User: The target is a tetratricopeptide repeat protein from Enterococcus: MDKYLLNSTYIPLLISAKSCLEKRDFYLANKKILSAIHACFDRPEAYNLLGICYELQGKRKEAIKYFRISYFYDQSFVPASVNLQRIIENINKEIDFGI
The starting design is a 78-residue minibinder: MSPAERDFYRRFRRFANQTLKILFGVTEEEVEELLRLVKENSEKLLEALERLKSGSEDPVAKAILQIPIDDYRRVLAQ

Backbone model:
């Protein structure tokens, strides 16, 4: 991935999406996350946020799909494995936004 | 392949193995066929991807699949 695109577009969109999720603005969060995927469709961070977006809406099956996608892009990306373990095993841990 | 095409192939291989399998139920055999088409027949690849997209009723999954479709078209236009 282009280092300029990562720093100028992808990461700022993730930060903005996290803020939207914290405010429960799921429509705007979704748009920011899709824009991040548009910038870089083969990185784990945006899919992790999309999983969180679905989880906060009570859509557990969809959330698991996106946490799995995030995990498989990079098995060393701890936030996705934490969130997957938490939601599948019903472990009482905080959501890991990964940013 | 050109450097741009090789870069797309690397990114698309990851996408197909991770995202397409999970969101569209694409099998391992189907992934290998799509990867072959990147190298051998771009028109057939685009047709296959558009068919996968049109077969889905999930607007988020469709929007995600549209991204590599558009990216590949841009790579081919270079």
């Amino acid at each position: 991935m282009d280092k300029y695109l990562l720093n100028s577009t992808y990461i700022p969109l993730l930060i903005s999406a996290k803020s939207c999720l914290e405010k429960r603005d799921f429509y705007l969060a979704n748009k920011k996350i899709l824009s991040a995927i548009h910038a870089c469709f083969d990185r784990p961070e945006a899919y992790n946020l999309l999983g969180i977006c679905y989880e906060l809406q009570g859509k557990r099956k969809e959330a698991i799909k996106y946490f799995r996608i995030s995990y498989f892009y990079d098995q060393s990306f701890v936030p996705a494995s934490v969130n997957l373990q938490r939601i599948i095993e019903n472990i009482n841990k905080e959501i890991d936004f990964g940013i | 392949m050109s450097p741009a095409e090789r870069d797309f192939y690397r990114r698309f291989r990851r996408f197909a193995n991770q995202t397409l399998k999970i969101l569209f139920g694409v099998t391992e055999e189907e992934v290998e066929e799509l990867l072959r088409l990147v190298k051998e027949n771009s028109e057939k690849l685009l047709e296959a991807l558009e068919r996968l997209k049109s077969g889905s009723e999930d607007p988020v999954a469709k929007a995600i699949l549209q991204i590599p479709i558009d990216d590949y078209r841009r790579v081919l236009a270079q």
Where do they meet?

Reply: The site is largely helical. Binder helix 1 lies against the target's stretch from K65 to Y73 and reaches its loop residues F41 and D42. Binder helix 4 covers target L34, I37, H38, F41 and Y66. All structures and binding outcomes here are predicted, and none is measured.

User: Would the binder replacements I64V+I67N be expected to raise or lower binding?

Reply: They are predicted to lower it by a lot. In helix 4, I64 rests against target L34, I37 and Y66, which the shorter valine only grazes. N67 keeps its neighbours and adds a hydrogen bond to the backbone of target I37, but puts a polar group on a greasy patch. Either replacement could be responsible.

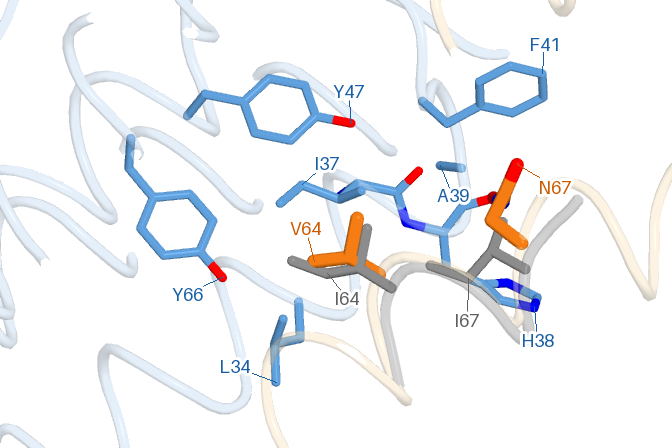
I64V+I67N near target I37, H38 and F41, with old side chains gray, new ones orange and target residues blue. Dashes in these pictures mark polar contacts in a single prediction; the description keeps to bonds found in a majority of the models.

User: Does L23M+I64V do anything to predicted binding?

Reply: Yes, it is predicted to weaken it sharply. M23 in helix 1 touches target Y66 and I69 just as leucine does, while V64 again makes only faint contact. That casts suspicion on the valine, though methionine may contribute.

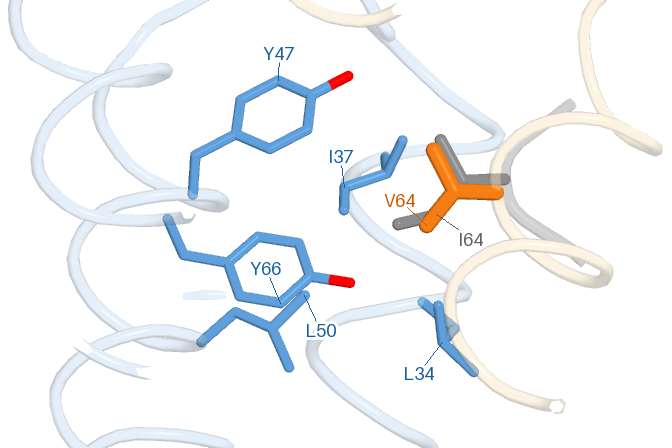
I64V beside target L34, I37, Y47, L50 and Y66.

User: What verdict would you give L23F?

Reply: Very unfavourable in the prediction. The ring keeps target Y66 and I69 and adds K65, but binder I22 loses K65, and binder R14 loses its hydrogen bonds to the backbone of target D42 and Y73. The extra bulk may shift helix 1.

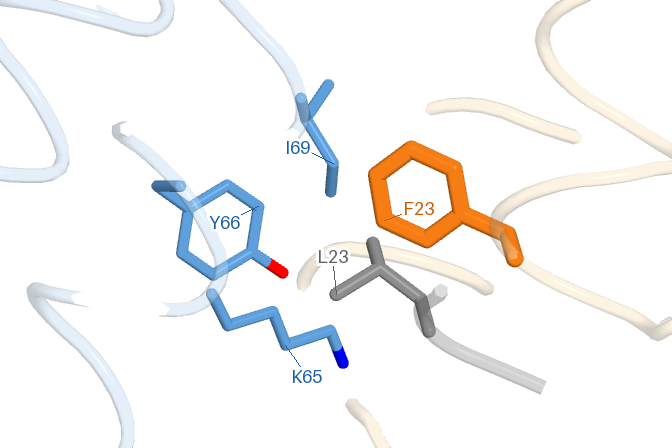
L23F beside target K65, Y66 and I69.

User: What is the expected affinity change for L23P+A63R?

Reply: A large predicted decrease. P23 keeps target I69 but loses Y66, and proline can distort a helix because it lacks a backbone NH. R63 in helix 4 leans on target L34 more than alanine does, while binder P68 loses target F41. The two effects can't be separated.

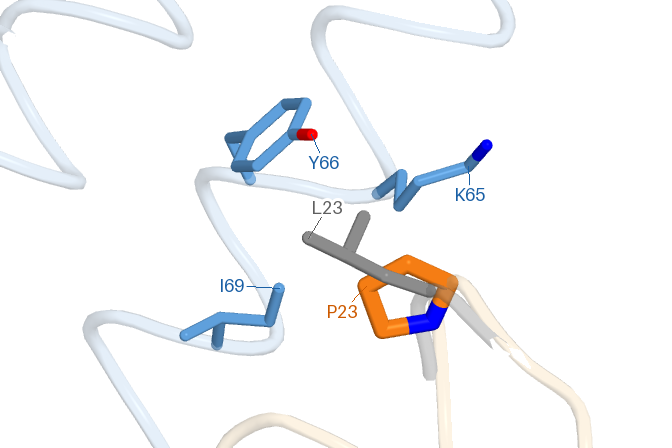
L23P beside target K65, Y66 and I69.

User: Does R11P+F15Y+I22E retain, exceed or fall short of the starting design's predicted binding?

Reply: It is predicted to fall far short. In the starting helix 1, R11 and F15 both touch target F41, and I22 nestles among target K65, R68, I69 and F72. The new design has no reliable placement, so its contacts are unknown. A proline in the helix and a charge replacing a hydrophobic side chain are both plausible causes.

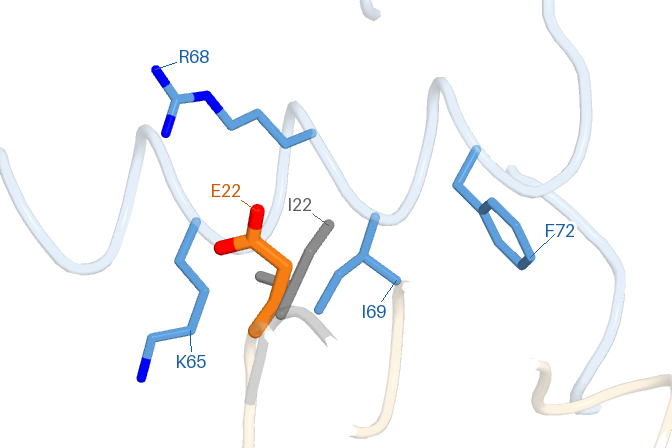
I22E with target K65, R68, I69 and F72.

User: Is T19V+N41D+V60T likely to be harmful?

Reply: No, it is predicted to help, and it becomes the best design so far. V19 in helix 1 trades threonine's hydrogen bond to target Y73 for nonpolar contact with Y47, I69 and Y73. Position 60 in helix 4 goes the other way: valine only brushes the target, whereas threonine's hydroxyl bonds to target N30 and Y54. Binder loop position 41 has no lasting contact in either form. Both new fits look sensible, but this design can't divide the credit.

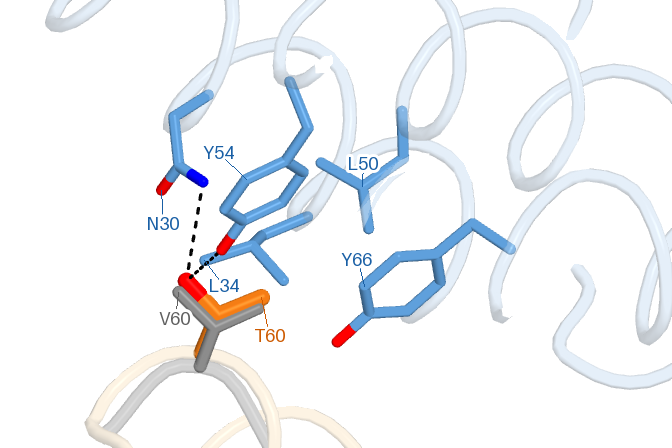
V60T among target N30, L34, L50, Y54 and Y66.

User: On top of that, is E32D+D71R predicted to raise or lower binding?

Reply: It is predicted to raise it, so both are carried forward. In helix 4, D71 only skims target F41. Arginine lies against that ring and donates hydrogen bonds to the backbone of target H38 and A39. Binder R11 also gains a salt bridge to target D42, though binder R14 loses its bond to that residue's backbone. Position 32 in helix 2 stays out of the interface, making R71 the likelier contributor.

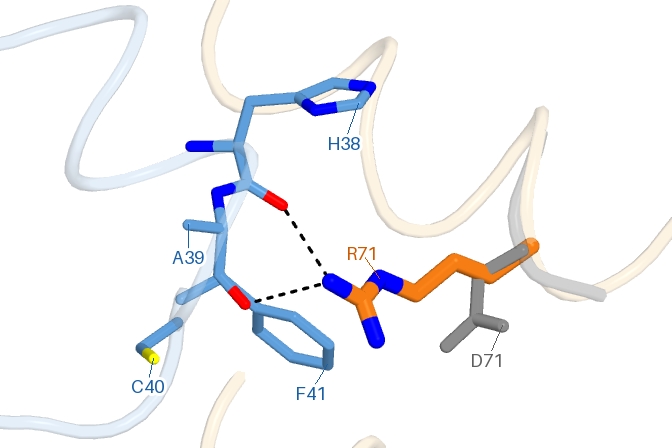
D71R beside target H38, A39, C40 and F41.

User: Does R71S change computed binding at all?

Reply: Yes, it weakens predicted binding. Serine loses both backbone hydrogen bonds and the contact with target F41, presumably because it is too short. With D32 still present, this supports a contribution from R71, which stays.

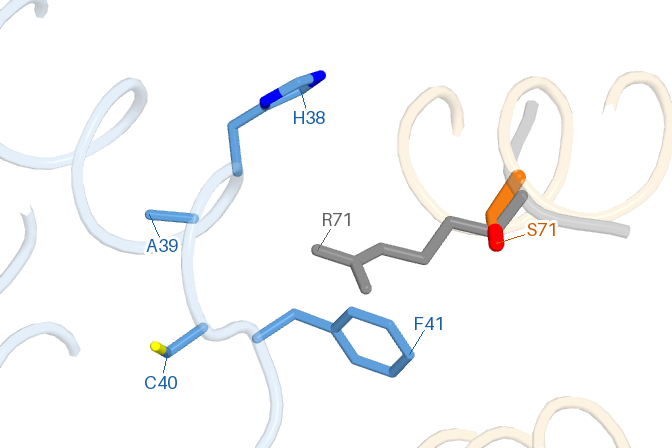
R71S beside target H38, A39, C40 and F41.

User: What is your verdict on I64V+I67Y?

Reply: Unfavourable, with a large predicted drop. V64 loses target Y66 and hardly reaches L34, I37 and Y47. Y67 keeps target H38 and F41 but gives up I37, and binder R71 loses both its backbone bonds. Every design with V64 fares badly, but each carries a second replacement, so valine's own cost is unknown.

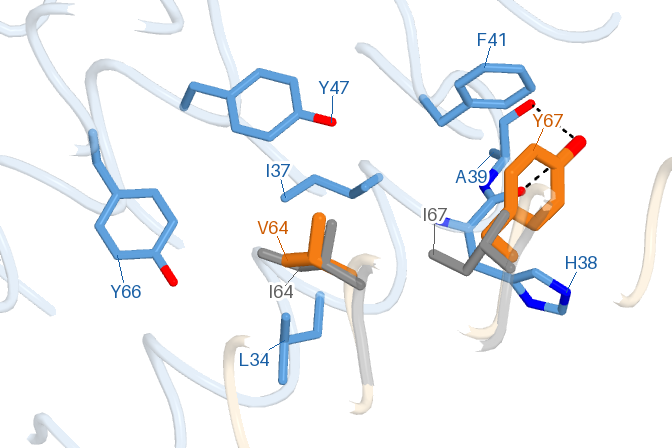
I64V+I67Y with target residues including L34, I37, H38 and F41.

User: What affinity change is expected for Q18I?

Reply: A predicted increase, making this the best design so far. In helix 1, Q18 lies against target F72 and Y73. Isoleucine keeps both rings and adds target I69, which may extend the nonpolar contact made by binder V19 and I22.

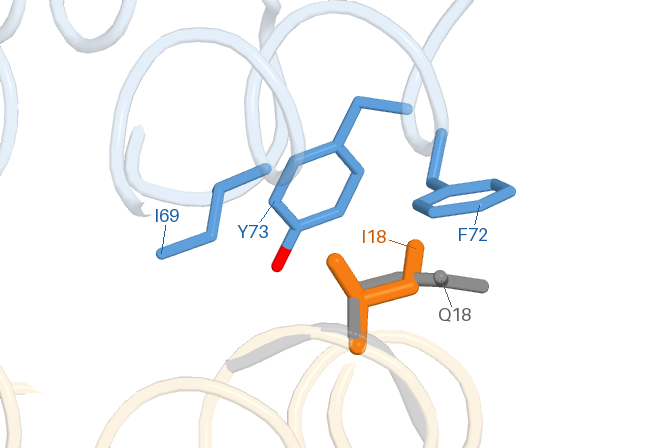
Q18I beside target I69, F72 and Y73.

User: Does R14W retain, exceed or fall short of the best design so far?

Reply: It roughly retains the predicted binding. R14 in helix 1 rests on target Y73 and bonds to its backbone, while tryptophan just brushes F72 and Y73. Arginine's contacts therefore seem dispensable here, but with nothing gained, R14 stays.

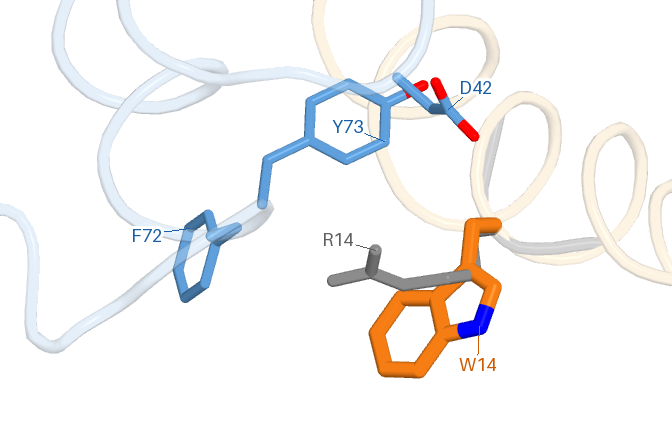
R14W near target D42, F72 and Y73.

User: Is I18N likely to hurt?

Reply: No, it is predicted to be neutral, and I18 stays. Asparagine keeps target F72 and Y73 and loses I69, much like the original glutamine. The I69 contact alone therefore can't explain isoleucine's predicted advantage over glutamine, and the position need not be hydrophobic.

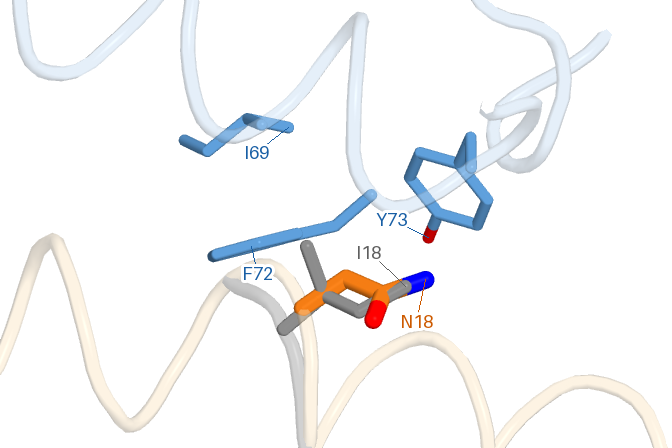
I18N beside target I69, F72 and Y73.

User: Would R71F be expected to raise or lower binding?

Reply: Neither; predicted binding is about the same, so R71 is kept. Phenylalanine loses the bonds to target H38 and A39 and has no persistent contact of its own. Serine loses the same interactions and does worse, so the contacts don't explain this result, and those bonds can't be called essential.

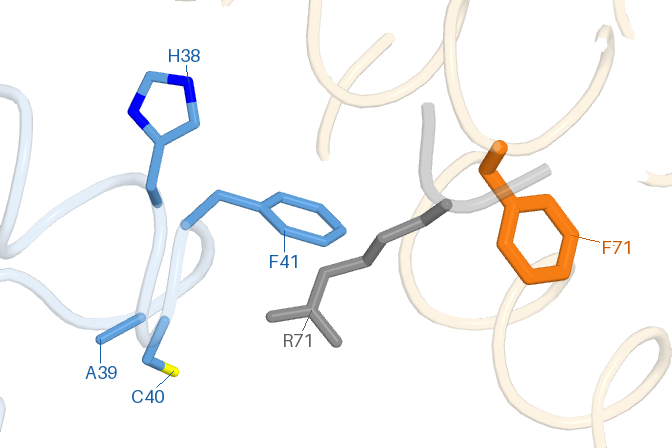
R71F near target H38, A39, C40 and F41.

User: Does I64F have any effect?

Reply: Yes, it is predicted to weaken binding. The ring keeps target L34, I37, Y47 and Y66 and adds L50. However, binder T60 loses L50, and binder V19 loses target I69. The larger side chain probably disturbs its neighbours' fit, so touching more residues brings no benefit.

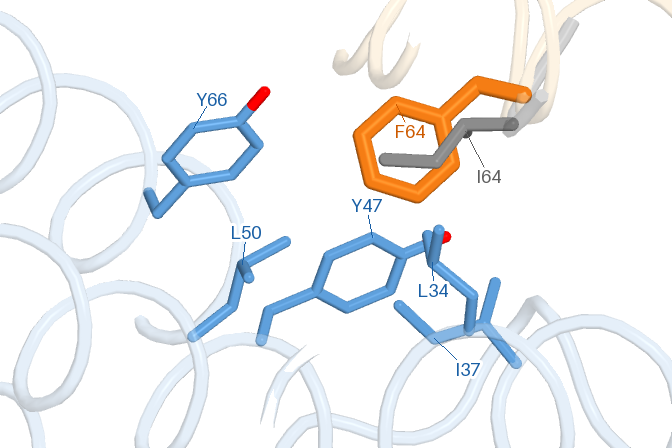
I64F among target L34, I37, Y47, L50 and Y66.

User: How would you judge E28Q?

Reply: Neutral; computed binding is flat, and E28 stays. This helix 2 position doesn't engage the target with either side chain, so removing its charge probably matters little.

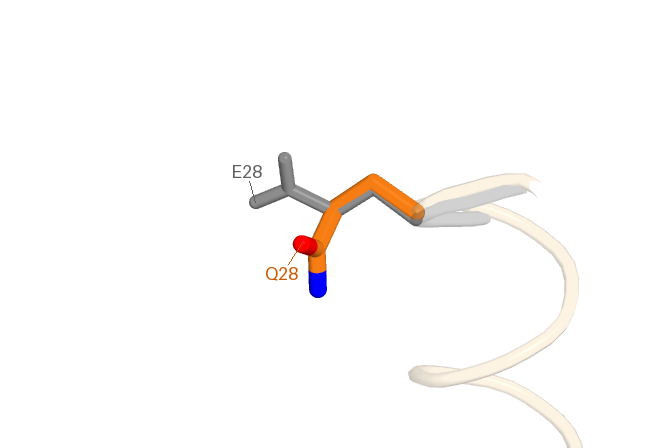
E28Q, with no target residue close enough to be drawn.

User: What is the expected affinity change for V19T+I64F?

Reply: A large predicted decrease. T19 regains its hydrogen bond to target Y73 but gives up valine's nonpolar contacts, and F64 again reaches target L50. Binder T60 loses L50 and its bond to target N30, while binder R14 regains bonds to target D42. The drop exceeds that of I64F alone, suggesting that valine suits position 19 better, at least alongside F64.

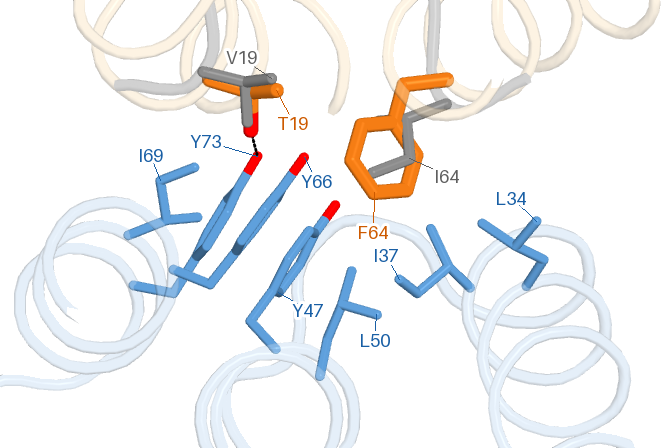
V19T+I64F with target residues including L34, L50, I69 and Y73.

User: Does D7S retain, exceed or fall short of the best design so far?

Reply: It is predicted to retain about the same binding, and is not adopted. Position 7, early in helix 1, forms no stable contact with the target as aspartate or serine.

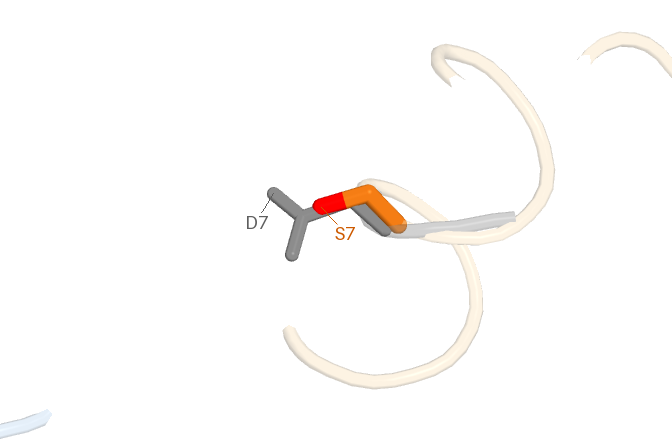
D7S, with no target residue near enough to be drawn.

User: Which design is best overall?

Reply: The one carrying Q18I+T19V+E32D+N41D+V60T+D71R. It has a confidently modelled interface and is predicted to bind far better than the start.
Its sequence is: MSPAERDFYRRFRRFANIVLKILFGVTEEEVDELLRLVKEDSEKLLEALERLKSGSEDPTAKAILQIPIDRYRRVLAQ

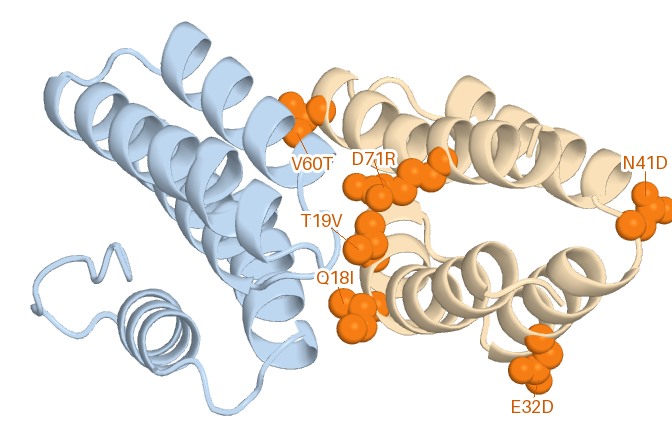
The final complex, with the target pale blue, the binder pale orange and side chains that differ from the start as orange spheres.

User: What does this target want from a binder?

Reply: The predictions favour medium-sized aliphatic side chains at the centre and polar contacts at the edges. On binder helix 1, I18, V19, I22 and L23 cover the target's patch around Y66, I69, F72 and Y73, with asparagine also tolerated at 18. Binder F15 and R11 meet target F41, and R11 pairs with D42, though neither is varied alone.

On binder helix 4, the predictions favour I64 and I67 over the target's surface around L34, I37 and F41. Flanking them, the best design has a small hydrogen-bonding residue, T60, for target N30 and Y54, and the long R71 for the backbone of target H38 and A39. Phenylalanine does about as well at 71, but serine does not.

Avoid phenylalanine at binder positions 23 and 64. Be wary of valine at 64, asparagine or tyrosine at 67, threonine at 19, glutamate at 22 and proline in helix 1, although that evidence comes from combined replacements. The replacements tried at binder positions 7, 14 and 28 make little predicted difference.